# Editing a minibinder against a rice SCP domain protein

The target is an SCP domain-containing protein from Oryza, possibly just one domain of it: MAALAMIMGMATTTTAAQQQRFSAREKAEFVQLHNKARAAVGVGPVAWSDVLAAKALEHASYCQKQHIQGQYGENLWWSYGAGTTGTPADAMSYWLAEKAKYYYDSNYCSAGELGCAHYTQVVWRRTAYVGCARVTCNRNGIGTMIACNYFPRGNMKNERPY

The starting design is an 80-residue minibinder: MEEEFEFVKELSFEELKKILKKLGIPNVKEAIKLFELAETILPNGDSIFLAIDVKDKMLLFEIKNEGGKIVYKLYKEPKK

Predicted complex (target, then binder):
């Protein structure tokens, strides 16, 4: 639901991004889905961090389809069109689909250098913590934005995910 | 956590380790290391948790900093 804007002569108002809090069940599902994918490639589990979730909320609230470069790894997912939403499974299935294009022996992605980066972040061996946020955007072609932040960040140049 | 998962009990760290090993989870040593690391970085009032599927239900192992003391809590998925 777009926020009610002041009418008649106000400067343009933007609809503020609103957090759609993940329930405890949804947070657990994010962790479980990460750890299922990680176990499949022999890496240790990640744990949920509310500190990282708060960082993810900051970026998701921009409602833009671009990553913020910084000290945390980041995966983004968004739904198209106002009023649409998303689940942990929606985001995770989208990110994990990149595994099909990732060739482990050569550390190569057939979809281009960054085309497997969501998957490789999910399974990044040294990453220990994840935190995610979901916001209602209803702008910039986005209904719902989901961001996950990771620490230590993955996808380091010249390193293998596992 | 308590809103959607049923609190089972508070654990000692040794009990936590025994349970994780008995569950036979993949990479149990790395899971234990996550909890050891949390003791050094976890702000007061904050939690981290690990979610594990056992059979057809989910268990949560939470580490929480309660007033400067690190506690370990086990929760389970409510019955449906």
């Amino acid at each position: 639901m777009a926020a009610l804007a002041m009418i008649m002569g106000m400067a343009t108002t933007t609809t503020a991004a609103q957090q759609q809090r993940f329930s405890a069940r949804e947070k657990a599902e994010f962790v479980q889905l990460h750890n299922k994918a990680r176990a499949a490639v022999g890496v240790g589990p990640v744990a949920w961090s509310d500190v990282l979730a708060a960082k993810a909320l900051e970026h998701a609230s921009y409602c833009q389809k671009q990553h913020i470069q910084g000290q945390y790894g980041e995966n983004l997912w968004w739904s198209y069109g106002a009023g649409t939403t998303g689940t942990p499974a929606d985001a995770m299935s989208y990110w994990l689909a990149e595994k099909a294009k990732y060739y482990y022996d050569s550390n190569y992605c057939s979809a281009g250098e960054l085309g497997c980066a969501h998957y490789t972040q999910v399974v990044w061996r040294r990453t220990a913590y994840v935190g995610c946020a979901r916001v209602t955007c209803n702008r910039n072609g986005i209904g719902t934005m989901i961001a996950c932040n990771y620490f230590p960040r993955g996808n380091m140049k010249n390193e293998r995910p596992y | 956590m308590e809103e959607e998962f049923e609190f089972v009990k508070e654990l000692s760290f040794e009990e936590l380790k025994k349970i994780l090993k008995k569950l036979g989870i993949p990479n149990v040593k790395e899971a234990i290391k996550l909890f050891e690391l949390a003791e050094t970085i976890l702000p007061n009032g904050d939690s981290i948790f690990l979610a594990i599927d056992v059979k057809d239900k989910m268990l949560l192992f939470e580490i929480k900093n309660e007033g400067g003391k690190i506690v370990y809590k086990l929760y389970k998925e409510p019955k449906k």

The site on the target includes a helical face running from Ala24 to Ala39, a loop from Gly42 to Ser49, and the strand residues Ala128 and Tyr129. The binder meets it with its N-terminal loop, its second helix, its sheet and its tail. Every structure here is computed, and every binding outcome is inferred from those models, with nothing measured.

Each trial edits the current lead, the best design so far, and is compared with it.

## 1. What does histidine do at position 4?

The edit p.Glu4His replaces a binder loop residue that rests against the target's Ala24 and Arg25 and hydrogen-bonds to their backbone. It is predicted to impair binding, and the lead stays as it is.

The variant has no reliable placement on the target. A carboxylate suits the exposed backbone NH groups at the start of a helix, and histidine is probably a poor substitute.

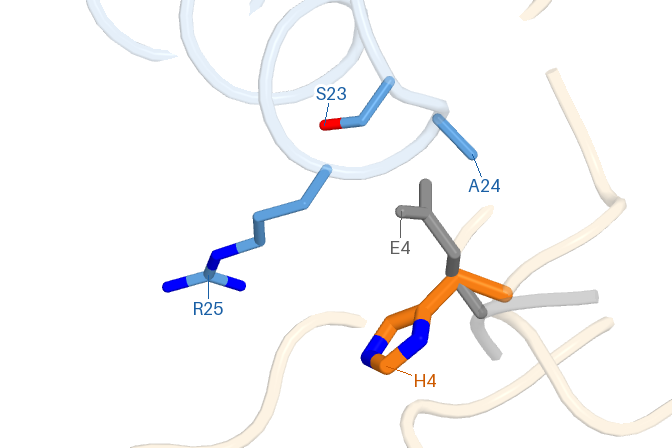
Binder edit p.Glu4His beside target Ser23, Ala24 and Arg25, with the old side chain gray, the new one orange and target residues blue. The close-ups each come from a single predicted structure, whose polar contacts are dashed; the text goes by what most predictions agree on, which may be fewer bonds.

## 2. What about phenylalanine at 1 with threonine at 4?

Here p.Met1Phe accompanies p.Glu4Thr. The binder's Met1 only grazes target Ala24, while Glu4 makes the hydrogen bonds just described. The predicted effect is negative, so neither edit is kept.

Again the model cannot place the binder with confidence. Threonine's shorter, uncharged side chain could be responsible, but the two edits cannot be separated.

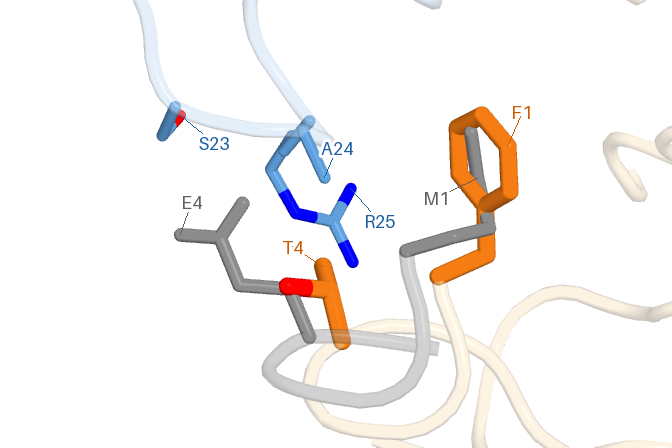
Binder edits p.Glu4Thr and p.Met1Phe, with target Ser23, Ala24 and Arg25.

## 3. How does leucine compare with phenylalanine at 5?

The binder's Phe5 lies against target Ala24, Arg25 and Ala28. Swapping it through p.Phe5Leu is predicted to impair binding, and phenylalanine stays.

No dependable complex emerges. Leucine is also hydrophobic, so the broad, flat shape of the ring may be what suits this patch of small side chains.

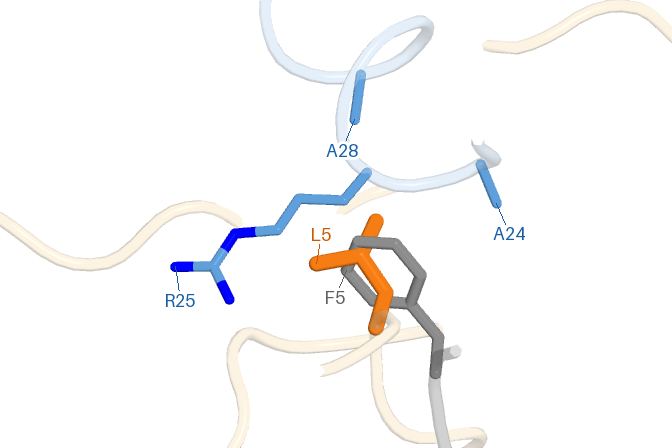
Binder edit p.Phe5Leu, with target Ala24, Arg25 and Ala28.

## 4. And the same swap at 49?

The edit p.Phe49Leu falls in the binder's second strand, where Phe49 touches target Lys27, Ala28, Val31 and Trp48 and shares a backbone hydrogen bond with Trp48. Predicted binding is essentially unchanged, and the lead keeps Phe49.

Leucine lets go of target Ala28 and Val31 but retains Lys27, Trp48 and the hydrogen bond. That bond needs no particular side chain, which may explain the tolerance.

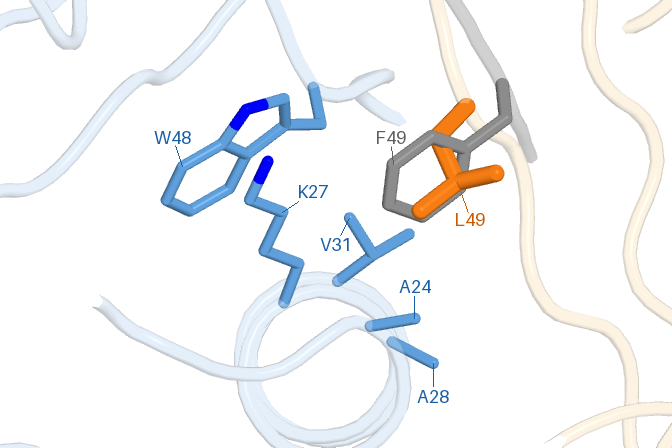
Binder edit p.Phe49Leu, with target Ala24, Lys27, Ala28, Val31 and Trp48.

## 5. What happens when the charge at 30 is reversed?

Glu30, in the binder's second helix, leans on target Gly44. With p.Glu30Lys the predicted effect is about neutral, and the edit is not adopted.

The lysine hydrogen-bonds to the backbone of target Arg125 but also approaches the positive charge of target Arg38. The gain and the repulsion may cancel.

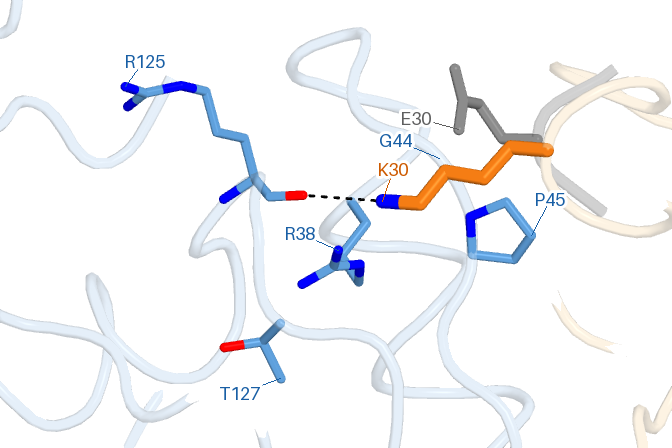
Binder edit p.Glu30Lys, with target Arg38, Gly44, Pro45, Arg125 and Thr127.

## 6. What if position 30 has no side chain?

The edit p.Glu30Gly removes the same binder glutamate from beside target Gly44. This is predicted to improve binding, and the variant becomes the current lead.

Gly30 just brushes target Pro45, while binder Leu34 gains contact with target Ala47. Glycine usually costs a helix some stability, but here shedding a long side chain may let the helix settle against the target's loop.

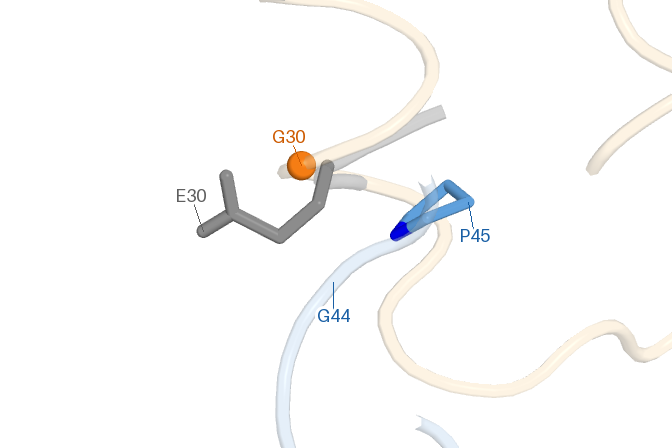
Binder edit p.Glu30Gly, with target Gly44 and Pro45.

## 7. How does valine fare at 77?

In the binder's tail, p.Glu77Val replaces a residue that lies against target Arg25 and forms a salt bridge with it. The predicted effect is strongly negative, and Glu77 stays.

The model offers no trustworthy arrangement of the two proteins. Valine cannot pair with arginine's charge, so the lost salt bridge is the likely cause.

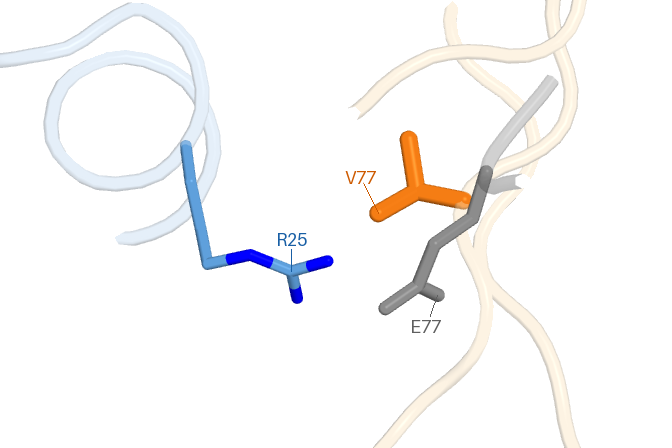
Binder edit p.Glu77Val, with target Arg25.

## 8. What does an acid do at position 5?

In the current lead, binder Phe5 touches target Ala24 and Arg25. The edit p.Phe5Asp is predicted to impair binding severely and is dropped.

The binder's placement becomes uncertain. Even with a target arginine nearby, a small charged group apparently cannot replace the ring's nonpolar surface.

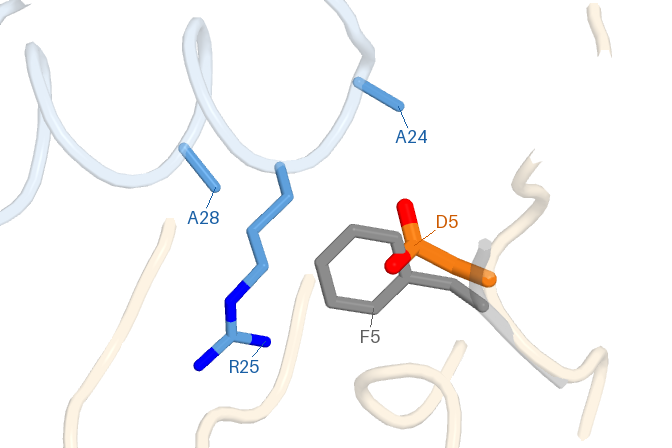
Binder edit p.Phe5Asp laid onto the earlier design's pose, with target Ala24, Arg25 and Ala28.

## 9. How about arginine at 31?

The edit p.Ala31Arg alters a residue of the binder's second helix that sits against target Pro45. Its predicted effect is large and negative, so alanine remains.

There is no credible docked model to inspect. Arginine is probably too bulky for a spot this close to the target's loop, and its charge may be unwelcome near target Arg38.

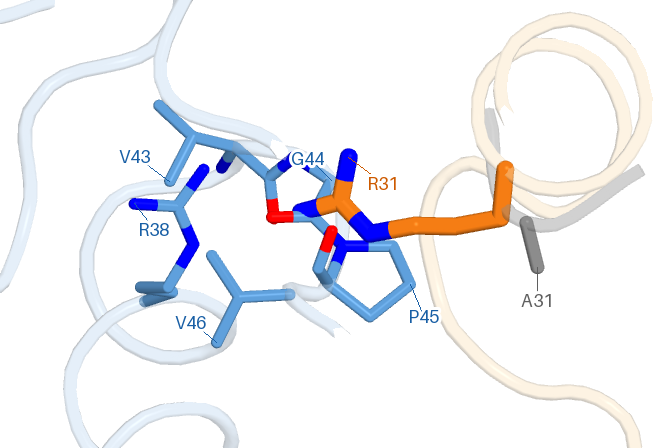
Binder edit p.Ala31Arg laid onto the earlier design's pose, with target Arg38, Val43, Gly44, Pro45 and Val46.

## 10. What does tyrosine do at 58?

Met58, on the binder's third strand, contacts target Gln32 in the current lead. The edit p.Met58Tyr is predicted to improve binding greatly, giving a new lead.

Tyr58 spreads across target Arg25, Ala28 and Gln32. A rigid ring likely covers this helical face better than a slim, flexible methionine. The binder's N-terminus also shifts: Met1 reaches target Lys27, Ala28 and Trp48, while Glu4 leaves target Ser23 and Phe5 leaves target Arg25.

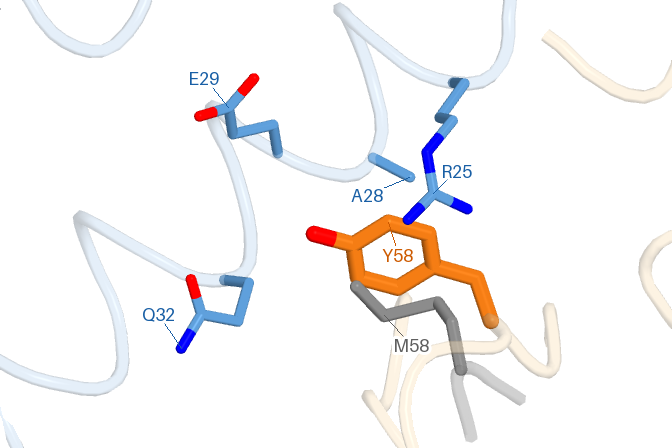
Binder edit p.Met58Tyr, with target Arg25, Ala28, Glu29 and Gln32.

## 11. What if glutamate returns to 30?

With Tyr58 in place, p.Gly30Glu restores the binder's original residue where glycine lightly touches target Gly44 and Pro45. The predicted effect is negative, and Gly30 is retained.

Glutamate rests on target Gly44 again, and binder Leu34 loses target Val46. This agrees with trial 6 and suggests that a side chain here hinders the fit of the helix.

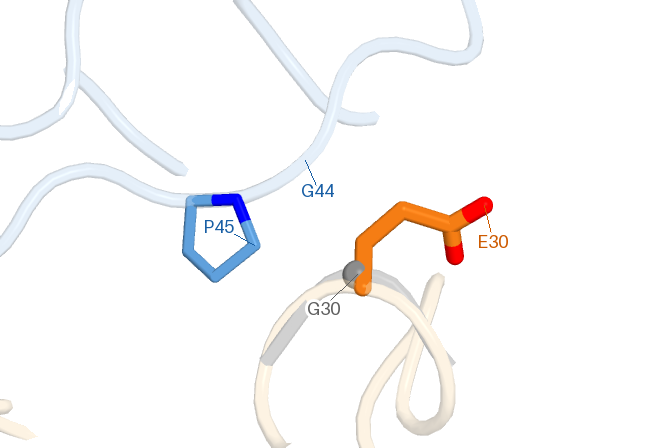
Binder edit p.Gly30Glu, with target Gly44 and Pro45.

## 12. How does isoleucine compare with leucine at 37?

The edit p.Leu37Ile reshapes a binder helix residue that only skims target Ala128. Predicted binding hardly moves, and leucine stays.

Ile37 has no consistent contact with the target. There was probably little to lose at this position in this lead.

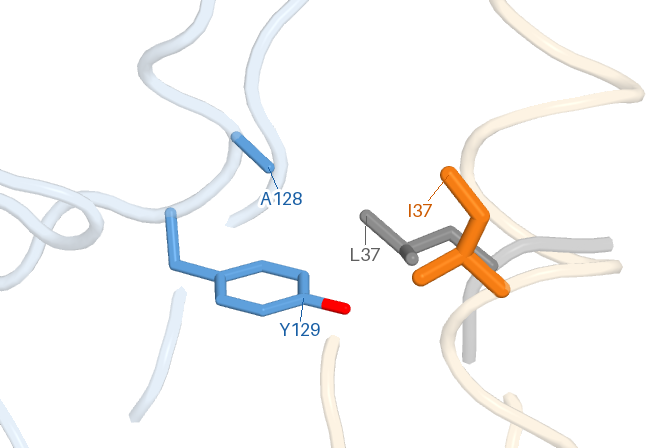
Binder edit p.Leu37Ile, with target Ala128 and Tyr129.

## 13. What about arginine for lysine at 76?

Lys76, on the binder's fourth strand, makes no lasting contact with the target. The edit p.Lys76Arg has no appreciable predicted effect and is not carried forward.

Arginine also stays clear of the target and preserves the charge, which plausibly explains the result.

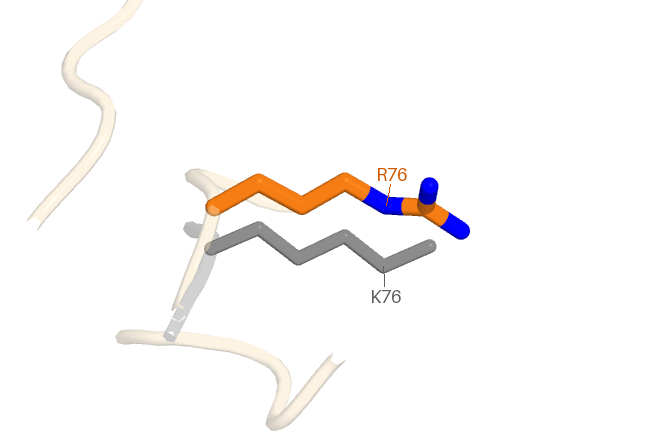
Binder edit p.Lys76Arg, with no target residue close enough to draw.

## 14. What do valine at 34 and arginine at 73 do together?

This trial combines p.Leu34Val and p.Lys73Arg. The binder's Leu34 touches target Pro45, Val46, Ala47, Ala128 and Tyr129, while Lys73 has no regular partner on the target. The pair is predicted to improve binding, and both edits enter the lead.

Of those contacts, Val34 keeps only Tyr129. That tyrosine now hydrogen-bonds to the backbone of binder Val34 and Ala38 and touches binder Leu37. Binder Ile48 gains target Ser49, and binder Asn27 loses its hydrogen bond to target Val43.

The smaller valine may give the tyrosine access to the helix backbone. Arg73 remains off the interface, though neither edit is tested alone, so the credit belongs to the pair.

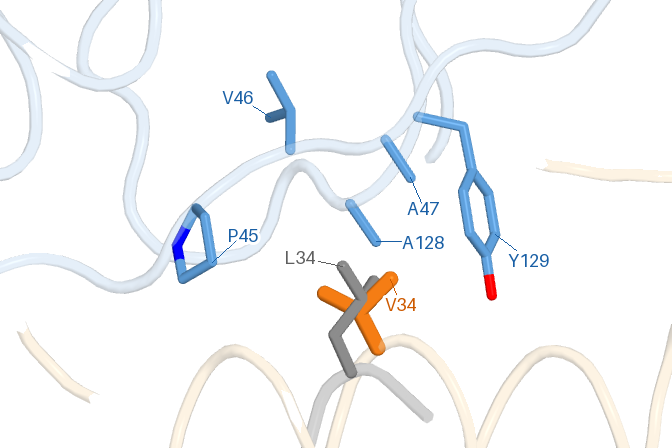
Binder edit p.Leu34Val, with target Pro45, Val46, Ala47, Ala128 and Tyr129.

## 15. What about leucine at 31 with arginine at 48?

The edits are p.Ala31Leu and p.Ile48Arg. Binder Ala31 meets target Pro45, and binder Ile48 lies against target Ala47, Ser49 and Tyr129. Their predicted effect is sharply negative, and both are discarded.

Leu31 still touches the proline, while Arg48 keeps target Ser49 and Tyr129 but loses Ala47. Binder Met1 also leaves target Lys27, Ala28 and Trp48. Crowding at 31 would fit trial 9, and a charge at 48 may disturb a largely nonpolar contact, but either or both could be responsible.

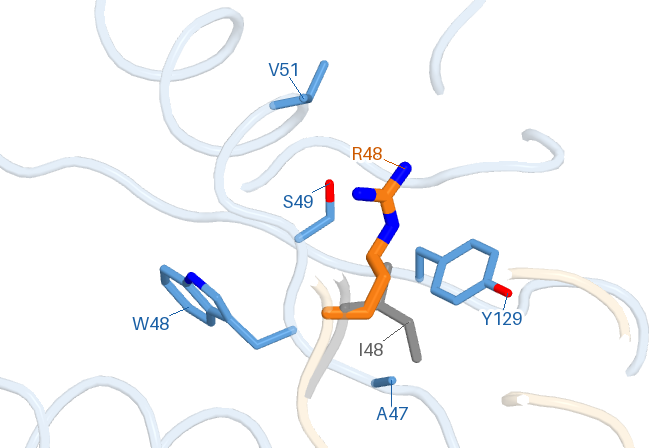
Binder edit p.Ile48Arg, with target Ala47, Trp48, Ser49, Val51 and Tyr129.

## 16. What happens when two acids trade lengths?

The edit p.Glu2Asp shortens a binder residue near the similarly charged target Asp50, and p.Asp46Glu lengthens one touching target Val51. The predicted effect is roughly neutral, leaving the lead unchanged.

Asp2 now touches target Ala24, and Glu46 keeps Val51. Binder Glu4 and Phe5 regain target Arg25, while Met1 loses the same contacts as in trial 15. The N-terminus seems able to trade one arrangement for another, so Met1's shift alone is unlikely to explain that earlier result.

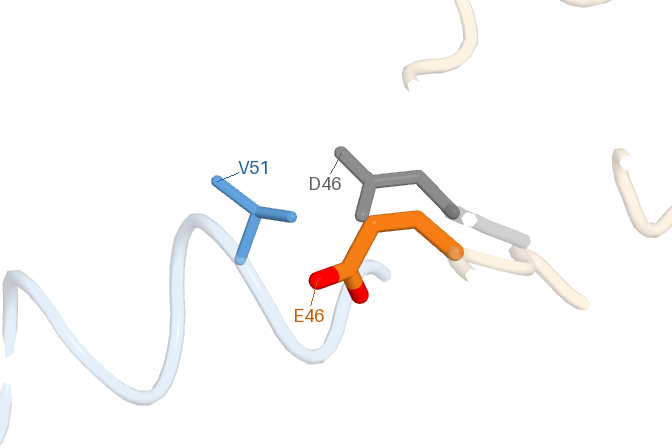
Binder edit p.Asp46Glu, with target Val51.

## 17. How does leucine at 5 fare alongside glutamine at 37?

Here p.Phe5Leu is paired with p.Leu37Gln. In the current lead, binder Phe5 touches target Ala24, and binder Leu37 touches target Tyr129. Together the edits are predicted to impair binding greatly, and neither is kept.

The model cannot settle on a convincing complex. Leucine at 5 is already unfavorable by itself in trial 3. A polar residue beside target Tyr129 may add to the cost, though its share is unknown.

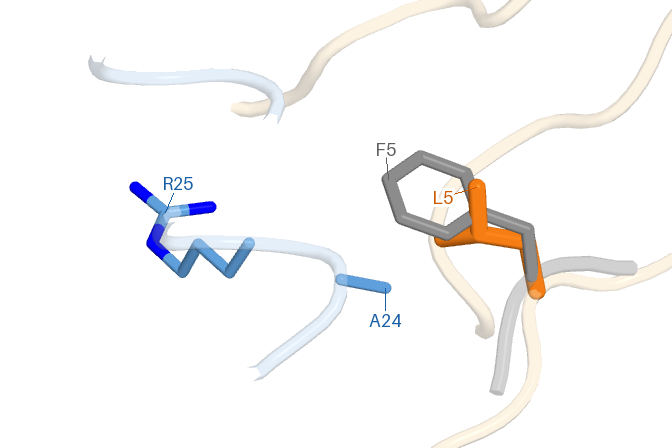
Binder edit p.Phe5Leu laid onto the earlier design's pose, with target Ala24 and Arg25.

## The final design and what this target wants

The best design is the lead from trial 14, carrying p.Glu30Gly, p.Leu34Val, p.Met58Tyr and p.Lys73Arg: MEEEFEFVKELSFEELKKILKKLGIPNVKGAIKVFELAETILPNGDSIFLAIDVKDKYLLFEIKNEGGKIVYRLYKEPKK

Its interface is modelled with confidence, and it is predicted to bind far better than the starting design.

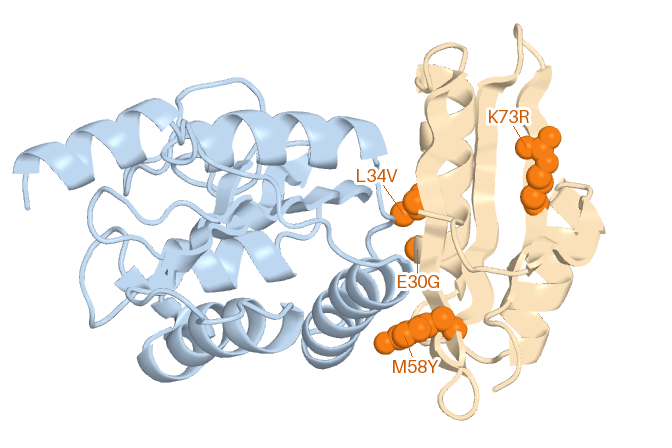
The final complex, with the target pale blue, the binder pale orange and side chains that differ from the start as orange spheres.

On the target's helical face, the predictions favor aromatic rings: binder Tyr58 across target Arg25, Ala28 and Gln32, and binder Phe5 against target Ala24. They also favor an acid at binder position 77 to pair with target Arg25. Glutamate is preferred at binder position 4 in the starting design, although it has no clear contact in the final model.

Against the target's Gly44 and Pro45, the predictions favor very small residues, glycine at binder position 30 and alanine at 31. Around target Tyr129, the best model has nonpolar binder Val34, Leu37 and Ile48, with the helix backbone available for hydrogen bonds, though the evidence for these choices comes mainly from paired edits. Binder position 49 makes a backbone hydrogen bond to target Trp48 with either phenylalanine or leucine.

The predictions argue against losing the ring at binder position 5, removing the acid at 77, restoring glutamate at 30, or putting a bulky, charged residue at 31.